Side-chain requirements of a minibinder for a Streptosporangium MmcQ/YjbR protein

Target sequence: MAVVDDVRALGIELERSYHAYVRGRLKFRVGQIVYAAFSVDESVMGFAFPKEERAALVVGDPRKFQMPAASELRFNWVHADLALLEPAEAREFVVDAWRMVVPNKLSRAYDLAHPDGPG

Starting binder sequence: MVEELVKSLNLNEEQKEFVAYLAEKYEDDDELELKILAIKAYVKATNSGKMEPEEFFSLLQQMEFIKRTKPERYEEYLKKVEKLQQ

Predicted complex (target, then binder):
Amino acid sequence: MAVVDDVRALGIELERSYHAYVRGRLKFRVGQIVYAAFSVDESVMGFAFPKEERAALVVGDPRKFQMPAASELRFNWVHADLALLEPAEAREFVVDAWRMVVPNKLSRAYDLAHPDGPG
Amino acid sequence: MVEELVKSLNLNEEQKEFVAYLAEKYEDDDELELKILAIKAYVKATNSGKMEPEEFFSLLQQMEFIKRTKPERYEEYLKKVEKLQQ
Repeated sequence: MAVVDDVRALGIELERSYHAYVRGRLKFRVGQIVYAAFSVDESVMGFAFPKEERAALVVGDPRKFQMPAASELRFNWVHADLALLEPAEAREFVVDAWRMVVPNKLSRAYDLAHPDGPG
Repeated sequence: MVEELVKSLNLNEEQKEFVAYLAEKYEDDDELELKILAIKAYVKATNSGKMEPEEFFSLLQQMEFIKRTKPERYEEYLKKVEKLQQ
């Protein structure tokens, strides 16, 4: 099952992406936009995801996915328990979250360079 | 063509910044039609008070995500954007 180290490298390797730490919590950013963030114990990943679609994701697997905090509900954001994800699944969520915050040409360039996905 | 459209819209400073972001978001030539729609819908919706810039941006982010991951639902989001320019 997934741990933060399964996705940590993506937070640097994806174009324009970098790591930031805020109050001991790892975040993946493009510019000033956070697209993935981890709990202090790194068991929970928050990530960019369409807010109109997240309720269905959570209902479909409520152990794996959770709604964000009330203060976060207005954002395109959702939580997952990393231990319940497959590593490849976690990497796909991270790449898709990054796609939401970059120009579309970068998302397409990624696809050309990774025809089989993030691996 | 997009430059001529933008000049014709008499944008305020906040709108100019957001339209510049949309232009970067949809930079490729095959995105021209969507870029024009997004600019027109944004300006119309913000001028009429139907939608704040943040809400429009969130809608576009969701639409682009859905286009790739659940293409059968893309038309629903595209129609929301199209209605904003009416």

The target is an MmcQ/YjbR family DNA-binding protein from Streptosporangium, and the binder is an 86-residue minibinder. All structures and binding effects described here are computed estimates that await experimental testing.

The binder's fourth helix lies across the target's Phe49, Pro50, Asn76 and Met100, with the acidic Glu52, Glu53 and Asp96 nearby. Its second helix and the following loop meet the target's Pro103 and Asn104 and the basic Arg16, Lys105 and Arg108. Each variant carries substitutions in the binder and is compared with the template, the best design up to that point.

Changing Glu64 to Gln is predicted to compromise affinity. In the fourth helix, Glu64 hydrogen bonds to the target's Asn104. Glutamine keeps that bond and, being also a donor, reaches the backbone of target Arg99 and Val102. However, binder Lys25, Gln61 and Gln62 lose hydrogen bonds, and these losses or the missing charge may outweigh the gain.

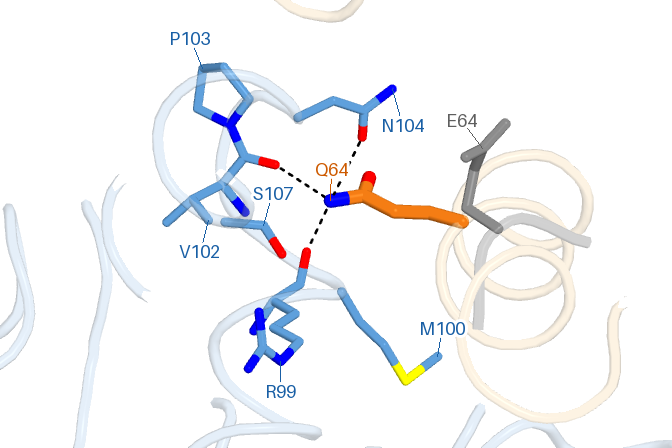
Glu64 to Gln near target Arg99, Val102 and Asn104, with the old side chain gray, the new one orange and target residues blue. Here and below, any dashes link polar atoms that lie close in one sampled model; the text follows the consensus of the predictions, so the two can differ.

Glu27 to Tyr with Arg68 to Gln is expected to leave the binder far less able to bind. In the template, the loop residue Glu27 pairs with target Lys105, while Arg68 in the fourth helix pairs with target Asp96 and rests against target Arg99. Neutral replacements cannot form these salt bridges, but the variant has no reliable modeled placement, and neither substitution can be singled out.

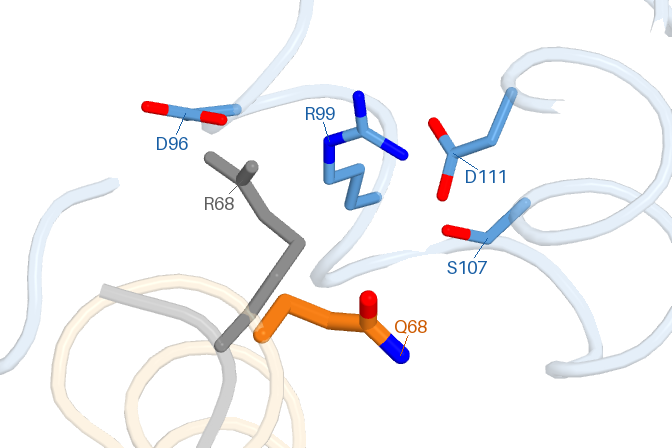
Arg68 to Gln beside target Asp96, Arg99 and Asp111.

With Pro53 changed to Lys, the binder is predicted to bind more readily. Neither residue at this position in the fourth helix makes a lasting contact with the target, and the only change elsewhere is a lost hydrogen bond from binder Lys25 to target Asn104. The contacts do not explain the gain. This variant becomes the template.

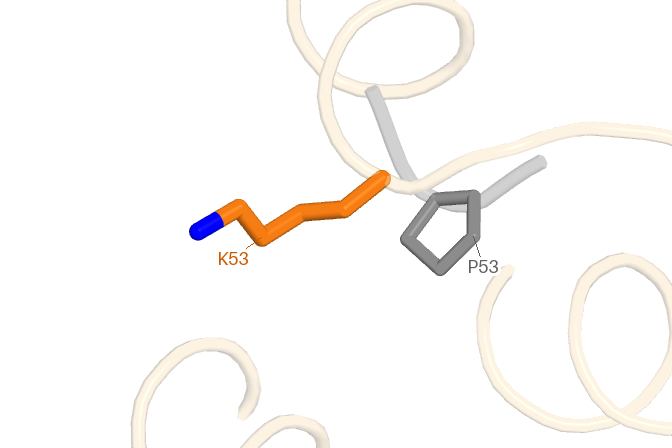
Pro53 to Lys, with no target residue near enough to be drawn.

For Phe57 to Val with Arg73 to Lys, computed affinity is much lower than the template's. Phe57, in the fourth helix, lies against target Ile33, and Arg73, in the fifth, forms a salt bridge with target Glu53. The variant cannot be placed with confidence. Valine may be too short, or lysine a poor stand-in for arginine's broad guanidinium group.

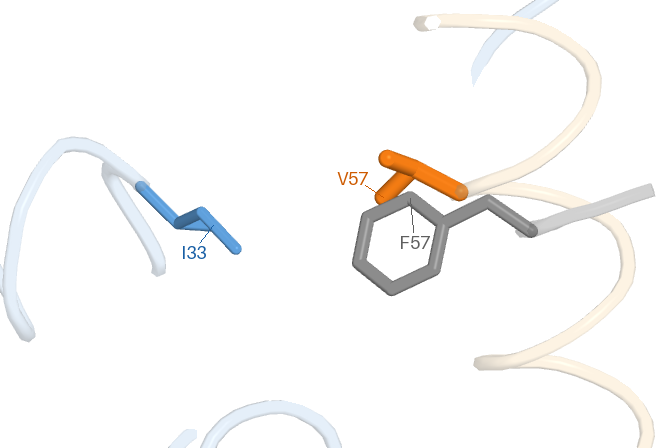
Phe57 to Val beside target Ile33.

Substituting Glu24 to Pro and Arg73 to Val sharply reduces predicted affinity. Glu24, in the second helix, pairs with target Arg16 and touches target Pro103. No dependable complex emerges. Both replacements remove a charge used in a salt bridge, and proline may additionally distort the helix.

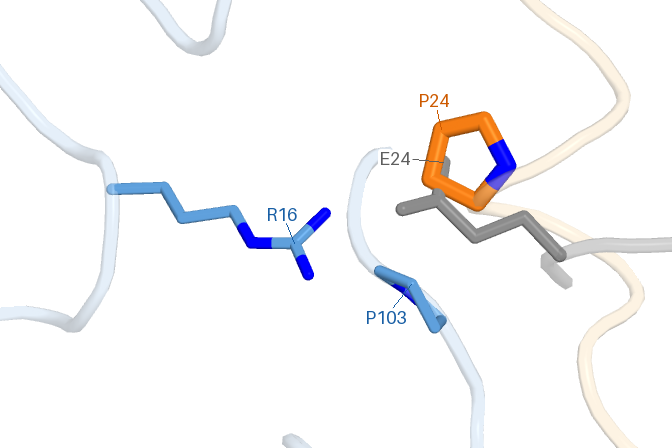
Glu24 to Pro beside target Arg16 and Pro103.

The variant combining Glu31 to Pro and Phe65 to His is thought to be much less able to bind. In the loop, proline gives up the bonds Glu31 makes to target Asn104 and Arg108. In the fourth helix, Phe65 covers target Phe49, Pro50 and Met100, whereas the more polar histidine sits against target Glu52 and Glu53, hydrogen bonding to the latter. The binder shifts, and its Ser58 loses target Asn76. New hydrogen bonds elsewhere apparently fail to compensate.

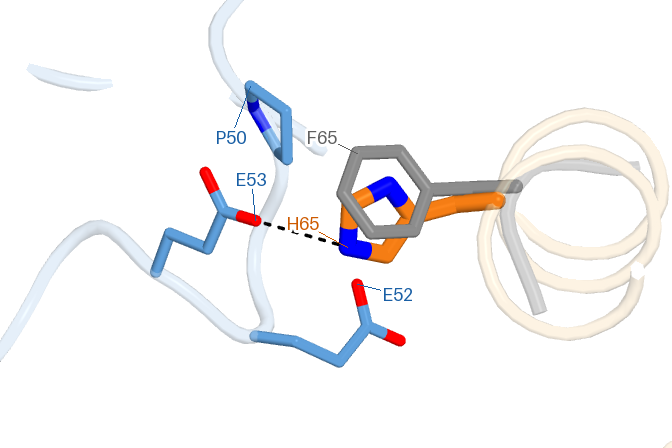
Phe65 to His near target Pro50, Glu52 and Glu53, with the old binder laid onto the new pose.

Carrying Gln62 to Asn and Glu64 to Phe, the binder is expected to bind far less readily. Gln62, in the fourth helix, lies against target Pro50, Glu52 and Asn76 and bonds to the backbone of target Lys51 and Glu52. Asparagine has less reach, and phenylalanine cannot keep Glu64's hydrogen bond to target Asn104. Either could matter, although the variant's position is too uncertain to tell.

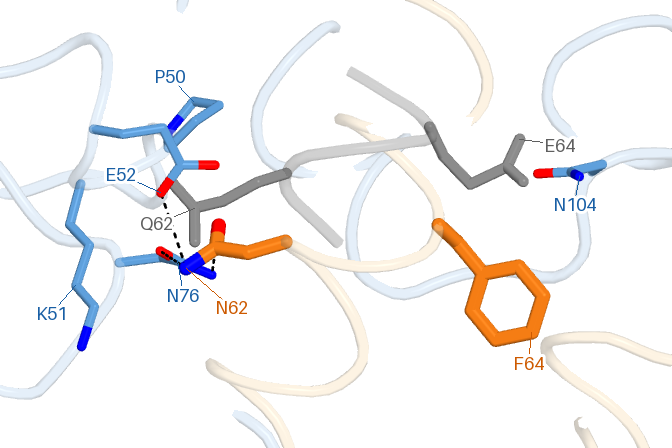
Gln62 to Asn and Glu64 to Phe among target Pro50, Lys51, Glu52, Asn76 and Asn104.

Glu27 to Asn with Phe65 to Glu gives a much lower modeled affinity. Glu27 only grazes target Lys105 in this template, and asparagine settles against it. Glu65 still meets target Pro50 and Met100 but loses target Phe49 and brings a negative charge close to target Asp96. Repulsion and poorer nonpolar coverage are the likelier causes.

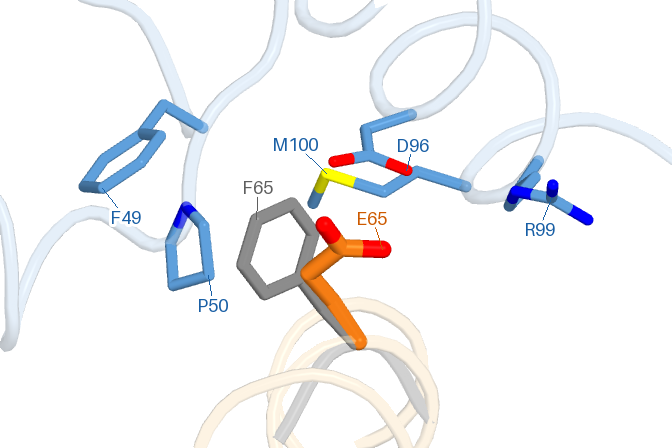
Phe65 to Glu among target Phe49, Pro50, Asp96 and Met100.

The substitutions Asp28 to Ser and Lys70 to Arg together spare predicted affinity. Both lie in loops. Serine replaces the salt bridge to target Arg108 with a hydrogen bond, while arginine only brushes target Glu53, the former partner of Lys70. Neither bridge seems essential, perhaps because binder Glu31 and Arg73 serve the same target residues. The template is retained.

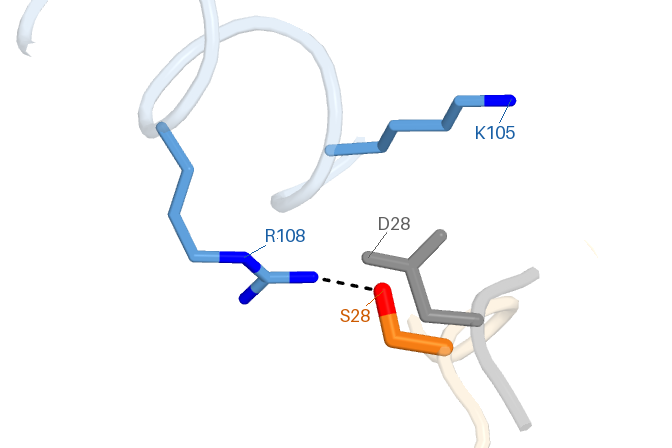
Asp28 to Ser beside target Lys105 and Arg108.

Glu24 to Leu is expected to leave the binder less able to bind. Leucine cannot form the salt bridge with target Arg16 and scarcely reaches target Pro103, although binder Glu27 moves against target Lys105. This single substitution suggests that an acid serves the position better than a nonpolar side chain of similar size.

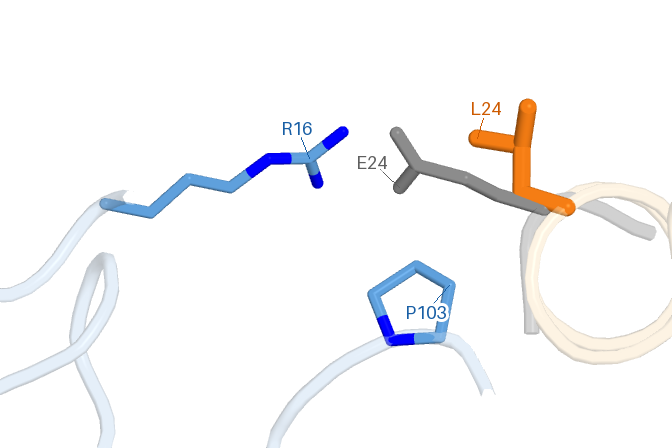
Glu24 to Leu beside target Arg16 and Pro103.

With Phe65 to Gln and Lys80 to Ile, the binder is predicted to bind much less readily. Of the nonpolar patch under Phe65, glutamine retains only target Pro50. Isoleucine removes the salt bridge from Lys80, in the fifth helix, to target Glu52. The binder repositions, gaining some hydrogen bonds but losing links to target Asn76 and Arg108. The contributions of the two substitutions cannot be separated.

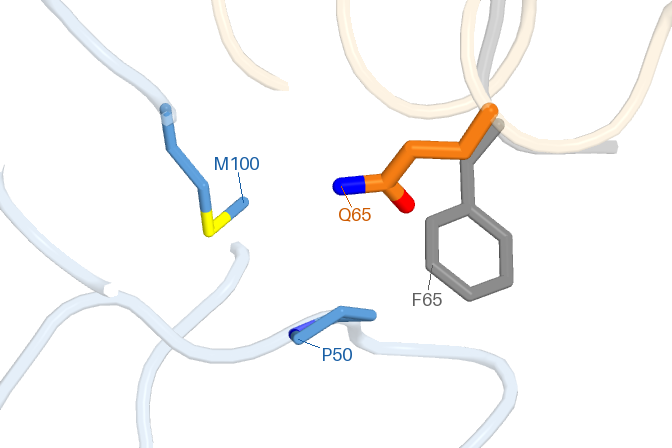
Phe65 to Gln near target Pro50 and Met100, with the old binder superposed on the new pose.

For Glu31 to Asp with Ile66 to Gln, computed affinity is far lower. The shorter aspartate keeps the salt bridge to target Arg108 but loses the hydrogen bond to target Asn104. In the fourth helix, glutamine exchanges Ile66's packing against target Glu53 for a hydrogen bond, and binder Gln62 loses its backbone partners. Reach at position 31, nonpolar contact at position 66, or both may be needed.

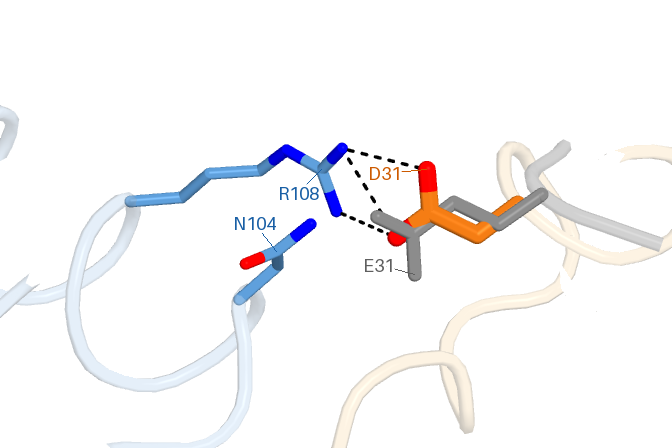
Glu31 to Asp beside target Asn104 and Arg108.

Combining Glu24 to Gln and Lys70 to Arg severely compromises predicted affinity. Glutamine makes only glancing contact with target Arg16 and Pro103, and arginine again forgoes the bridge to target Glu53. Since Arg70 was tolerated alongside Ser28, and Leu24 was unfavorable alone, the lost charge at position 24 is the more probable cause.

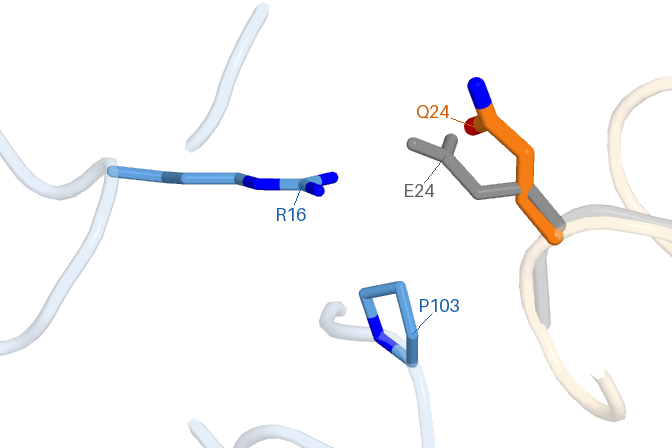
Glu24 to Gln beside target Arg16 and Pro103.

The Phe65 to Leu variant is thought to be about as able to bind as the template, which stays in place. Leucine loses target Phe49 but keeps target Pro50 and Met100 and touches target Asp96. Binder Ile66 now also meets target Pro50, and binder Arg68 pairs with target Asp111. Set beside the variants with histidine, glutamate and glutamine, this suggests that nonpolar bulk matters more than aromaticity.

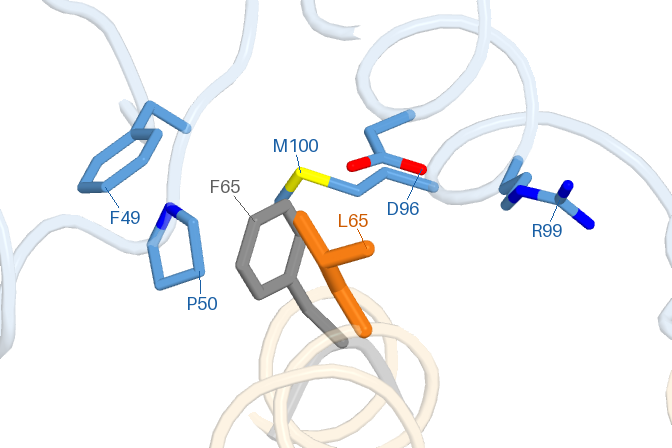
Phe65 to Leu among target Phe49, Pro50, Asp96 and Met100.

With Gln62 changed to Thr, the binder is expected to bind much as before, and the template is unchanged. Threonine stays against target Pro50 and Glu52 and hydrogen bonds to Glu52, replacing glutamine's bonds to the backbone. Binder Ser58 loses target Asn76, while binder Tyr77 gains contact with target Glu52. Glutamine's length therefore appears dispensable.

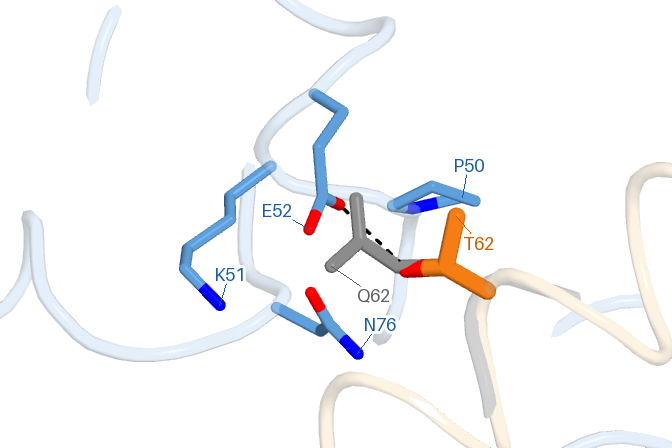
Gln62 to Thr among target Pro50, Lys51, Glu52 and Asn76.

Tyr21 to Phe gives a much lower modeled affinity. Tyr21, in the second helix, has no persistent target contact, and phenylalanine only skims target Ile33 and Val101. Further away, binder Gln62 loses target Asn76 and its backbone bonds. The hydroxyl may matter indirectly, but the contacts do not account for so large an effect.

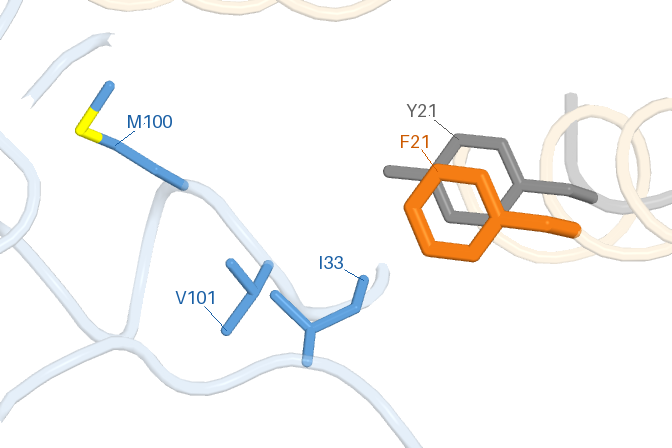
Tyr21 to Phe near target Ile33, Met100 and Val101.

The substitutions Ile66 to Val and Thr69 to Ile together boost predicted affinity. Both are in the fourth helix. Valine preserves the packing against target Glu53, and isoleucine lightly touches target Asp96, where threonine had no regular partner. Binder Arg68 gains a salt bridge to target Asp111, binder Arg73 closes against target Glu53, and binder Glu27 against target Lys105. The benefit may come from this better fit of other side chains, and cannot be assigned to either substitution. Both enter the template.

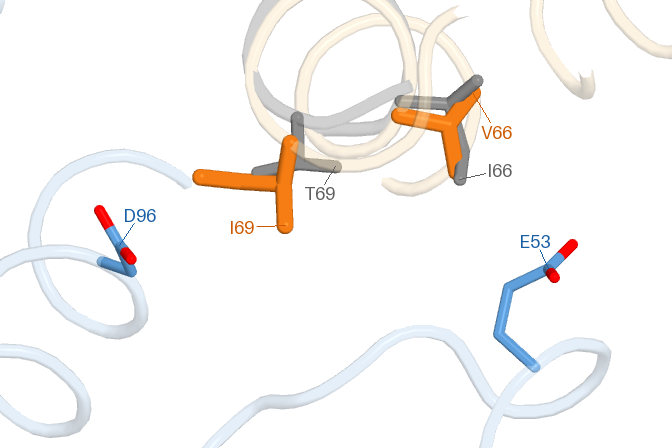
Ile66 to Val and Thr69 to Ile beside target Glu53 and Asp96.

Lys25 to Tyr with Glu55 to Tyr is expected to leave the binder far less able to bind. In the second helix, Lys25 shares a backbone hydrogen bond with target Asn104, whereas Tyr25 lies against target Val101 and Val102. Tyr55, in the fourth helix, meets target Arg74 and Phe75, where glutamate had no steady partner. The binder shifts and loses contacts with target Asn76, Pro103 and Arg108, so the added rings seem to cost more than they contribute.

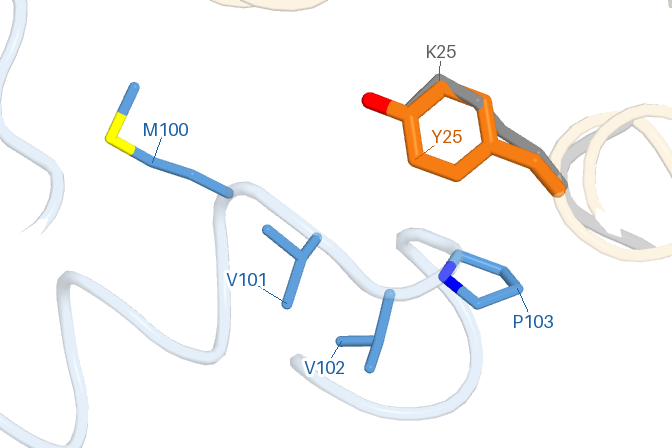
Lys25 to Tyr near target Val101, Val102 and Pro103, with the old binder overlaid on the new pose.

The best design overall carries Pro53 to Lys, Ile66 to Val and Thr69 to Ile. Its interface is modeled with confidence, and it is predicted to bind far better than the starting design.

Final binder sequence: MVEELVKSLNLNEEQKEFVAYLAEKYEDDDELELKILAIKAYVKATNSGKMEKEEFFSLLQQMEFVKRIKPERYEEYLKKVEKLQQ

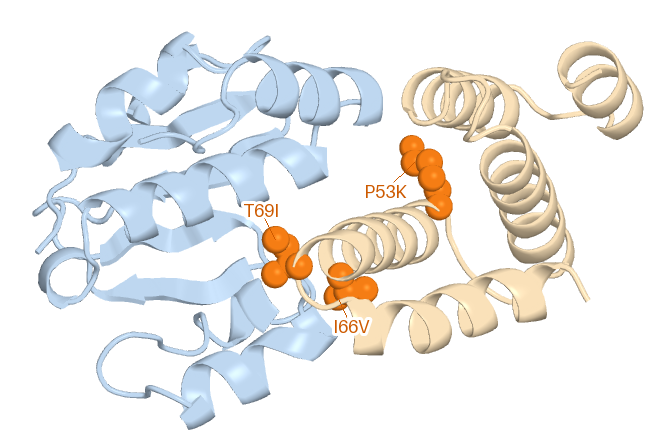
The final complex, with the target pale blue, the binder pale orange and the side chains that differ from the start as orange spheres.

The predictions favor a binder with a nonpolar center and complementary charges on either side. Position 65 suits phenylalanine or leucine over the target's Pro50 and Met100, and position 66 a branched nonpolar residue against its Glu53. On the basic side, glutamate is favored at position 24 for target Arg16, at 64 for target Asn104, and probably at 31 for target Asn104 and Arg108. On the acidic side, the best design retains Arg68, Arg73 and Lys80 for target Asp111, Glu53 and Glu52, although none is varied alone, and the same caution applies to keeping Phe57 against target Ile33. Position 62 accepts glutamine or threonine, while Tyr21, Lys53 and the pairing of Val66 with Ile69 are favored despite little direct contact from positions 21, 53 and 69. The models argue against polar or acidic residues at position 65, neutral residues at 24, and new aromatic contacts that displace the binder from its established ones.